# A minibinder against a Cyanophyceae short-chain dehydrogenase/reductase

An exposed β-strand poses a double chemical problem: its backbone needs hydrogen-bond partners, while the side chains around it, some oily and some charged, need a complementary surface. The site on this short-chain dehydrogenase/reductase (SDR) from Cyanophyceae consisted of such a strand, a neighboring helix and lysine-bearing loops. All structures and effects on binding described here were computed, and none was tested experimentally.

Target sequence: MTEEKTKIALVTGASRGLGKNTALSLAKKGVDAIVTDRNSDEEAKSVVCAIEAIGAKAVALQYVSLIKISLA

Starting 88-residue minibinder: SNLPKIYLGPINVEDENGKEYGIAVMSVDKEEAKEAVKEVLKEFPKVLNFGAKIYKGKVESPEEAANLILEKMDKIEKGELDEIKIDD

Backbone model:
Amino acid sequence: MTEEKTKIALVTGASRGLGKNTALSLAKKGVDAIVTDRNSDEEAKSVVCAIEAIGAKAVALQYVSLIKISLA
Amino acid sequence: SNLPKIYLGPINVEDENGKEYGIAVMSVDKEEAKEAVKEVLKEFPKVLNFGAKIYKGKVESPEEAANLILEKMDKIEKGELDEIKIDD
């Protein structure tokens, strides 16, 4: 039993632009993120690193179907 | 009137083990938002609260987008999410 419901932002197109910067703003507010980018795993991982540097949790996923695996 | 538009799909779901997740899909692309919402719905056997509707918002900054996302996540968790008109 977790202490609270897990809150996660699933941000598509999060490798650049408004998606990236919104994910970073959410990280500053303590919201964990799933960052997706179908074409560039490297850019998505760079955003994850930035989120983690802020202090929030993040993962990069190529497919949303991996959400349960990532959260386990 | 040229403010960036974001598409939000806030979803409260439960997995096979009864663990609850508040997942807010966010995208700047309407079709990507719709696709991501569909995938979340496929991954979770039970949708607890309103979750399939895409809400469109205009934001002036990433911080405003983040605040809007948090507002919708909070409302759906409380069962208080009102439908927000999408400005096409």
């Amino acid at each position: 039993m977790t202490e609270e419901k897990t809150k996660i932002a699933l941000v598509t197109g999060a490798s650049r632009g408004l998606g990236k910067n919104t994910a970073l703003s959410l990280a500053k507010k303590g919201v964990d993120a799933i960052v997706t980018d179908r074409n560039s795993d490297e850019e998505a991982k760079s955003v994850v690193c930035a989120i983690e540097a802020i202090g929030a949790k993040a993962v990069a996923l190529q497919y949303v179907s991996l959400i349960k695996i990532s959260l386990a | 009137s040229n403010l960036p538009k974001i598409y939000l799909g806030p979803i409260n779901v439960e997995d096979e083990n009864g663990k609850e997740y508040g997942i807010a899909v966010m995208s700047v692309d309407k079709e990507e938002a719709k696709e991501a919402v569909k995938e979340v719905l496929k991954e979770f056997p039970k949708v607890l609260n309103f979750g399939a509707k895409i809400y469109k918002g205009k934001v002036e900054s990433p911080e405003e987008a983040a605040n809007l996302i948090l507002e919708k996540m909070d409302k759906i968790e409380k069962g208080e999410l009102d439908e927000i008109k999408i400005d096409d």

The binder's second strand paired with the target strand, its first helix faced target Val64 and nearby loop residues, and its second helix lay against the target helix. Each design was compared with the baseline, meaning the best design up to that point. Residues belong to the binder unless marked as the target's.

## The flanking helices and the start of the paired strand

For Glu32Asn, predicted target affinity was similar to that of the baseline. Glu32, in the first helix, had hydrogen-bonded to target Thr12, which the shorter asparagine only grazed. That bond apparently contributed little, and the change was not kept.

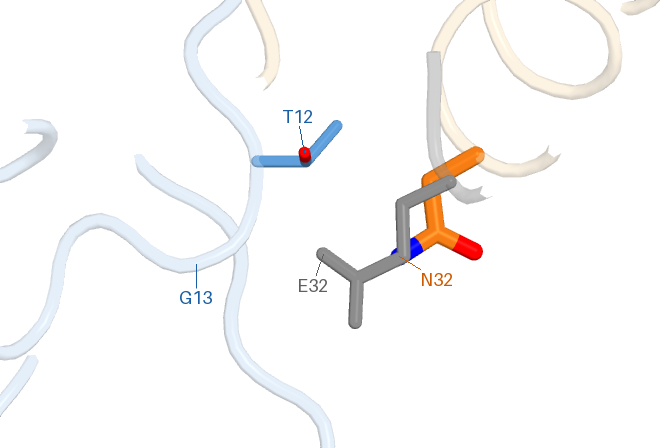
Glu32Asn beside target Thr12 and Gly13, with the old side chain in gray, the new one in orange and target residues in blue. The close-ups each come from a single predicted structure, whose polar contacts are dashed; some don't hold up in repeat predictions, and the text doesn't count them.

Carrying Pro45Val+Pro62Asn, the binder formed a modeled interaction far weaker than the baseline's. Loop residue 45 lost a marginal contact with target Lys68. In the second helix, Pro62 had rested against target Leu18 and Asn21, whereas asparagine only brushed target Thr22. Ala66 and Asn67 also lost contacts with target Ser25 and Lys29, suggesting a less well seated helix, although neither change was isolated.

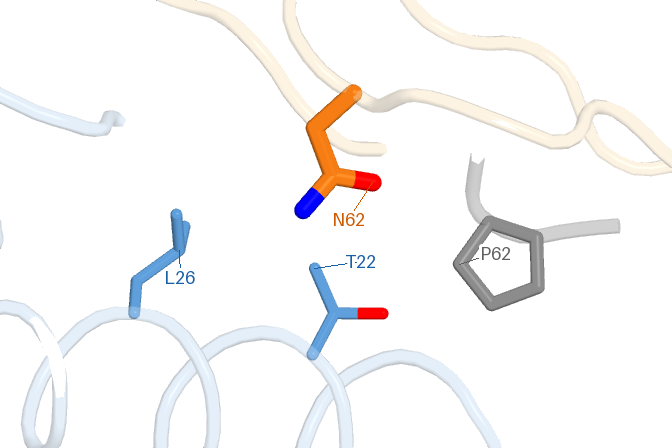
Pro62Asn near target Thr22 and Leu26, with the old binder superimposed on the new pose.

As a result of Glu39Gln, predicted affinity held. This first-helix residue stayed against target Val64 and added target Ser65, so its charge seemed dispensable. The starting design remained the baseline.

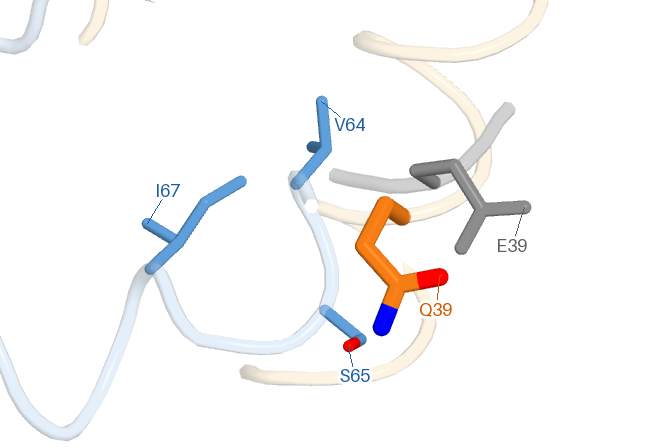
Glu39Gln beside target Val64, Ser65 and Ile67.

The Glu20Lys+Ala65Phe design had lower predicted affinity than the baseline. On the paired strand, Lys20 still touched target Lys5 but lost the salt bridge to it and the backbone hydrogen bond to target Thr6. In the second helix, Phe65 met target Thr22 as alanine had. Placing like charges together was a plausible cost, though the bulky ring may have contributed.

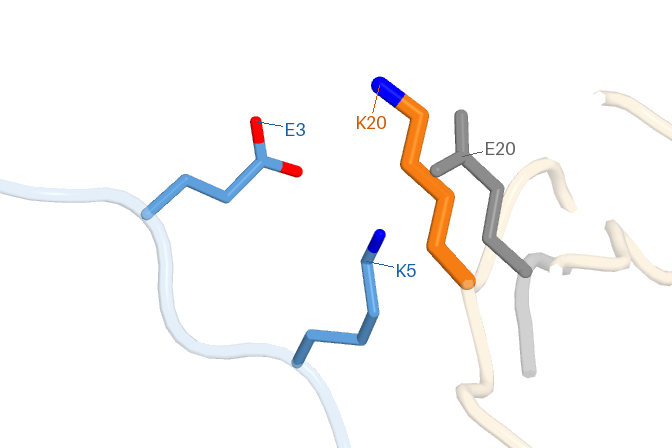
Glu20Lys beside target Glu3 and Lys5.

## The paired strand and the second helix

With Gly22Asn, the modeled interaction was stronger than the baseline's. The residue kept its backbone hydrogen bonds to target Thr6 and Ile8, and its new side chain lay against target Lys5 and Lys7. A neutral amide probably suited this spot by adding contact without repelling the lysines. Although Val25 lost contact with target Leu10, this design became the baseline.

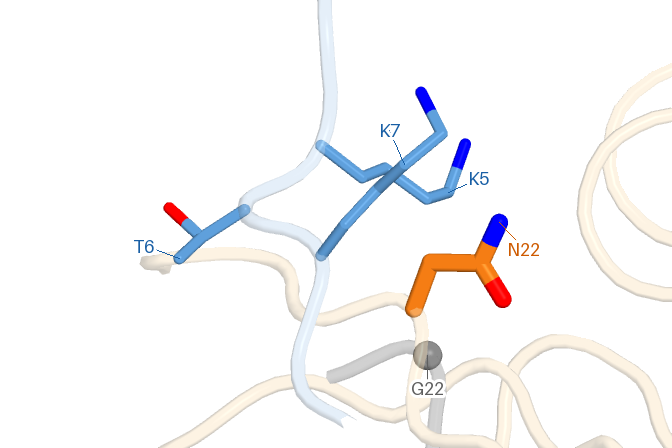
Gly22Asn beside target Lys5, Thr6 and Lys7.

Pro62Asp decreased predicted affinity. Aspartate stayed against target Asn21 and gained a hydrogen bond to target Ser25, but gave up target Leu18. The polar bond apparently could not replace the fit of a nonpolar ring against leucine.

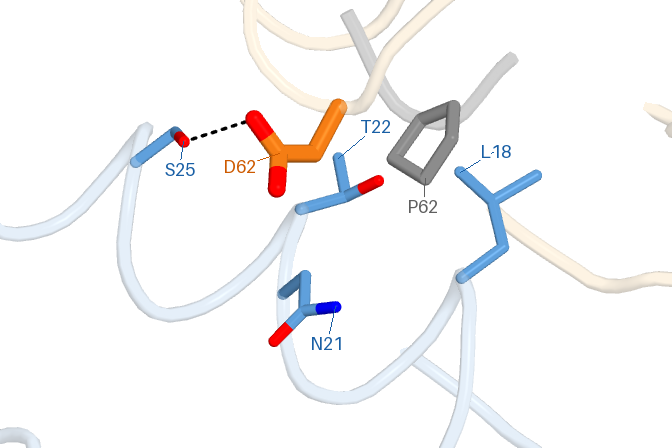
Pro62Asp with target Leu18, Asn21, Thr22 and Ser25.

For Ala24Tyr+Pro45Gln, computed affinity was lower than the baseline's. Tyr24 preserved the strand pairing with target Ile8 and Leu10 and reached target Lys7, while Gln45 made no lasting contact. Elsewhere, both helices lost contacts, including Glu39 with target Val64 and Ala65 with target Thr22. The large ring may have disturbed the fit, but so might removing the loop proline.

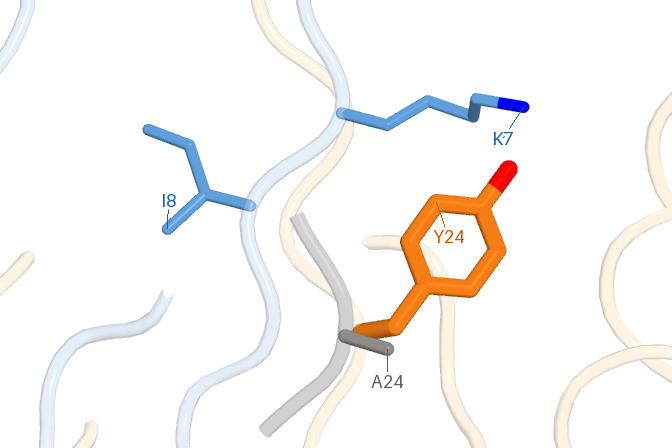
Ala24Tyr beside target Lys7 and Ile8.

Carrying Asn22Ser+Pro62Ala, the binder was predicted to bind more weakly than the baseline. Serine retained the backbone bonds and touched target Lys5 but no longer reached target Lys7. Alanine kept target Asn21 but lost target Leu18. Either loss could have explained the result.

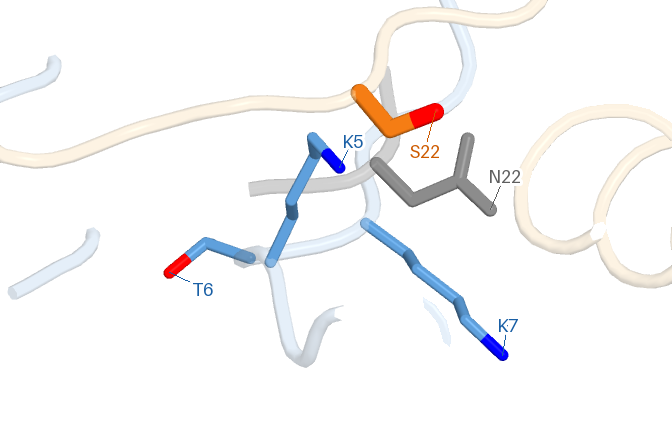
Asn22Ser beside target Lys5, Thr6 and Lys7.

## Around both ends of the paired strand

As a result of Ser27Gly+Val28Trp, expected affinity decreased. At the strand's far end, glycine removed the serine's hydrogen bond and close contact with target Thr12. In the following loop, tryptophan lay on target Leu18 as valine had, finding no new partner. The lost hydroxyl, greater flexibility or added bulk could each have been responsible.

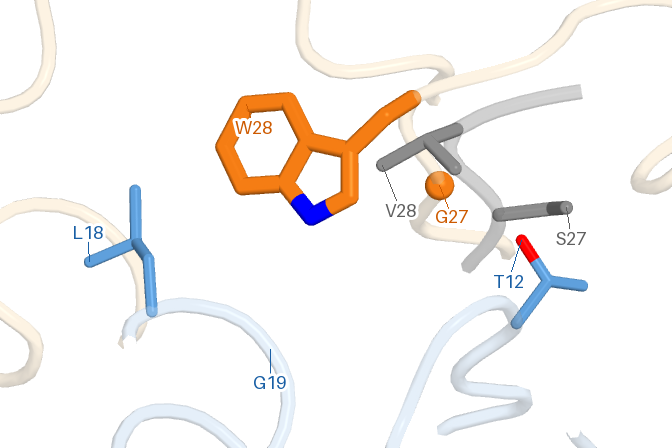
Ser27Gly+Val28Trp with target Thr12, Leu18 and Gly19.

The Asn12Glu design had lower predicted affinity than the baseline. This first-strand residue kept its contact with target Lys5 and added a salt bridge, so the local contacts did not explain the decline. Farther away, Val28 left target Leu18 and Glu39 left target Val64, while other contacts formed.

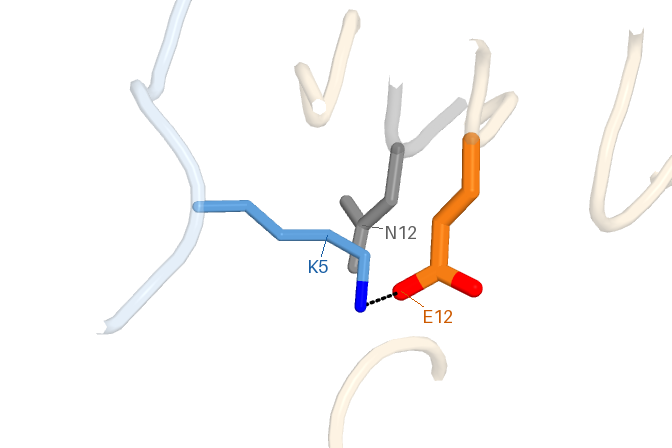
Asn12Glu beside target Lys5.

With Asn22Lys, the modeled interaction was weaker than the baseline's. Backbone pairing survived, but the side chain no longer lay against target Lys5 or Lys7. Repulsion among the three lysines was a likely cause.

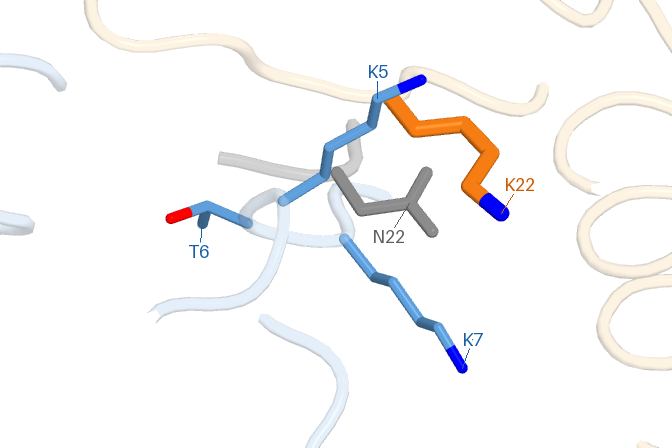
Asn22Lys beside target Lys5, Thr6 and Lys7.

Tyr21Phe+Ala65Leu decreased predicted affinity. On the paired strand, phenylalanine kept tyrosine's contacts with target Thr6 and Ile8, while Leu65 touched target Leu18 as well as target Thr22. These contacts offered no clear explanation, leaving the missing hydroxyl and crowding between the helices as possibilities.

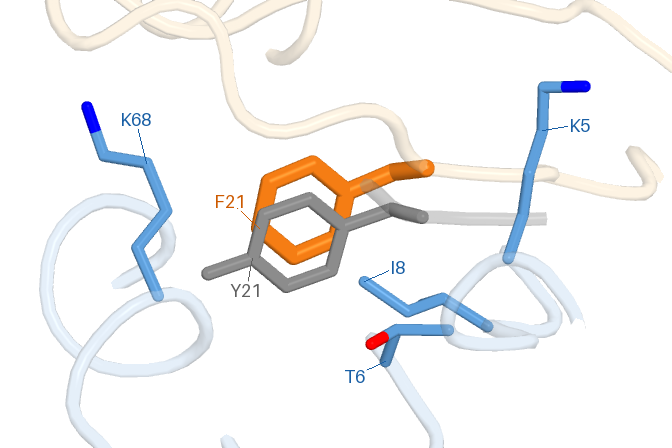
Tyr21Phe with target Lys5, Thr6, Ile8 and Lys68.

## The surfaces around target Leu18 and Leu10

For Pro62Asn+Glu77Gln, computed affinity was lower than the baseline's. Asn62 touched target Asn21 but not target Leu18. At the other end of the second helix, Glu77 had rested on target Lys5, whereas glutamine only skimmed that lysine and its neighbors. Both ends of the helix thus lost contact, and their effects could not be separated.

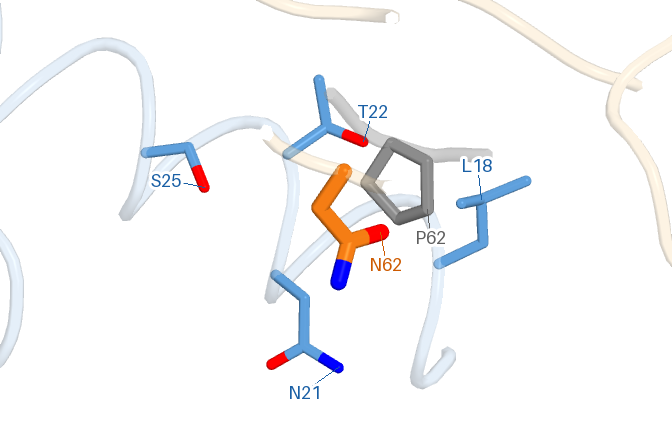
Pro62Asn with target Leu18, Asn21, Thr22 and Ser25.

Carrying Glu32Arg+Pro62Arg, the binder formed a weaker predicted interaction than the baseline. Arg32 lay against target Thr12 but lost glutamate's hydrogen bond to it and a salt bridge to target Arg38. Arg62 kept target Asn21 and lost target Leu18. The charge reversal and the loss of nonpolar contact may both have mattered.

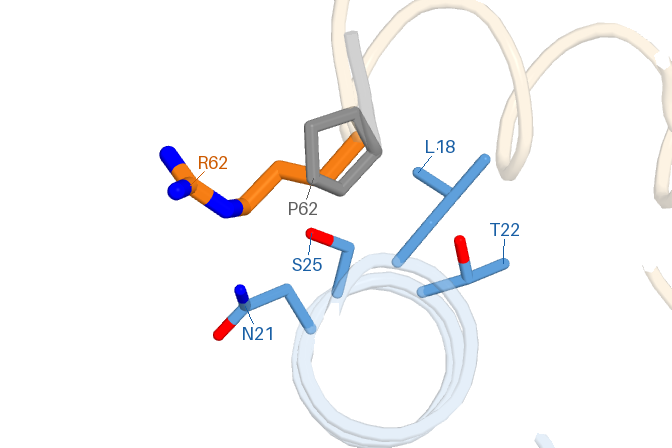
Pro62Arg with target Leu18, Asn21, Thr22 and Ser25.

As a result of Pro4Arg+Ala36Val, predicted affinity increased. In the first strand, Arg4 met target Leu18 as proline had. In the first helix, Ala36 had touched only target Val64, while valine also reached target Leu10. Met26 gained contact with target Leu18, which Val28 lost, and a backbone hydrogen bond to target Thr12. Valine plausibly filled a hydrophobic gap, but neither change was tried alone. Both were carried into the new baseline.

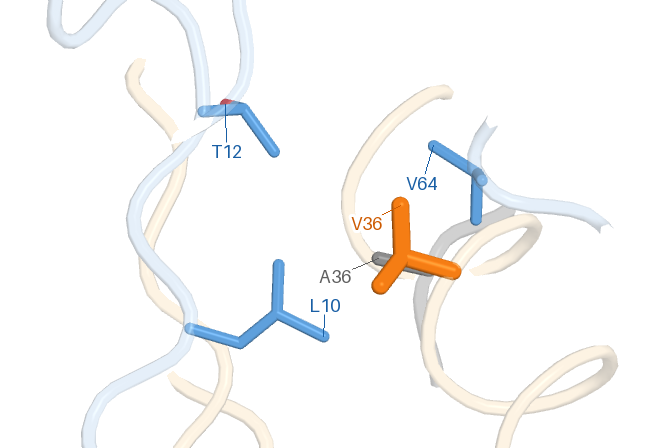
Ala36Val with target Leu10, Thr12 and Val64.

The Met26Ile+Pro62Asp design had lower predicted affinity than that baseline. Isoleucine maintained the strand pairing but touched target Val11 instead of reaching target Leu18 and Thr22 as the longer methionine had. Asp62 hydrogen-bonded to target Asn21 and lost target Leu18. Since Pro62Asp had already been unfavorable alone, isoleucine's share remained uncertain.

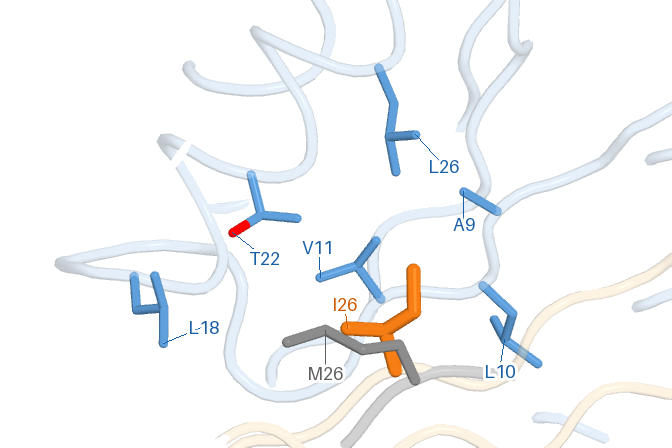
Met26Ile with target Leu10, Val11, Leu18 and Thr22 among the surrounding residues.

## The whole interface

The best design overall was Pro4Arg+Gly22Asn+Ala36Val. It was predicted to bind more strongly than the starting design, and its interface was modeled with confidence.

Final sequence: SNLRKIYLGPINVEDENGKEYNIAVMSVDKEEAKEVVKEVLKEFPKVLNFGAKIYKGKVESPEEAANLILEKMDKIEKGELDEIKIDD

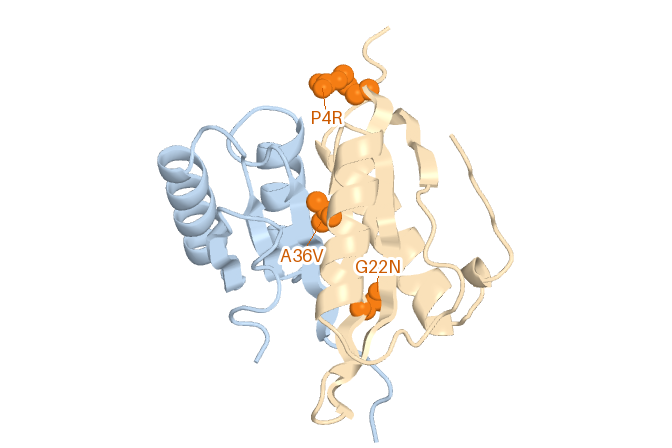
The final complex, with the target in pale blue, the binder in pale orange and side chains that differ from the start as orange spheres.

The predictions favored a strand whose backbone at positions 20, 22, 24 and 26 paired with target Thr6, Ile8, Leu10 and Thr12. Beside target Lys5 and Lys7, they favored a neutral amide at position 22, the only gain traced to a single change. The best design also retained acidic Glu20 near target Lys5, the Ser27 hydroxyl at target Thr12, and the long, nonpolar Met26 reaching the target helix.

On the flanks, the models favored proline at 62 against target Leu18, since every replacement lost that contact and belonged to a design with weaker predicted binding. Small Ala65 and hydrophobic Ile69 and Leu70 continued that face, while Val36, introduced with Arg4, spanned target Leu10 and Val64. Positions 32 and 39 tolerated neutral amides.

The predictions argued directly against lysine at 22, aspartate at 62 and glutamate at 12, even though the last two formed new polar bonds. With less certainty, because the changes came in pairs, they also disfavored positive charge at 20 or 32, glycine at 27, and larger side chains at 24, 28 or 65.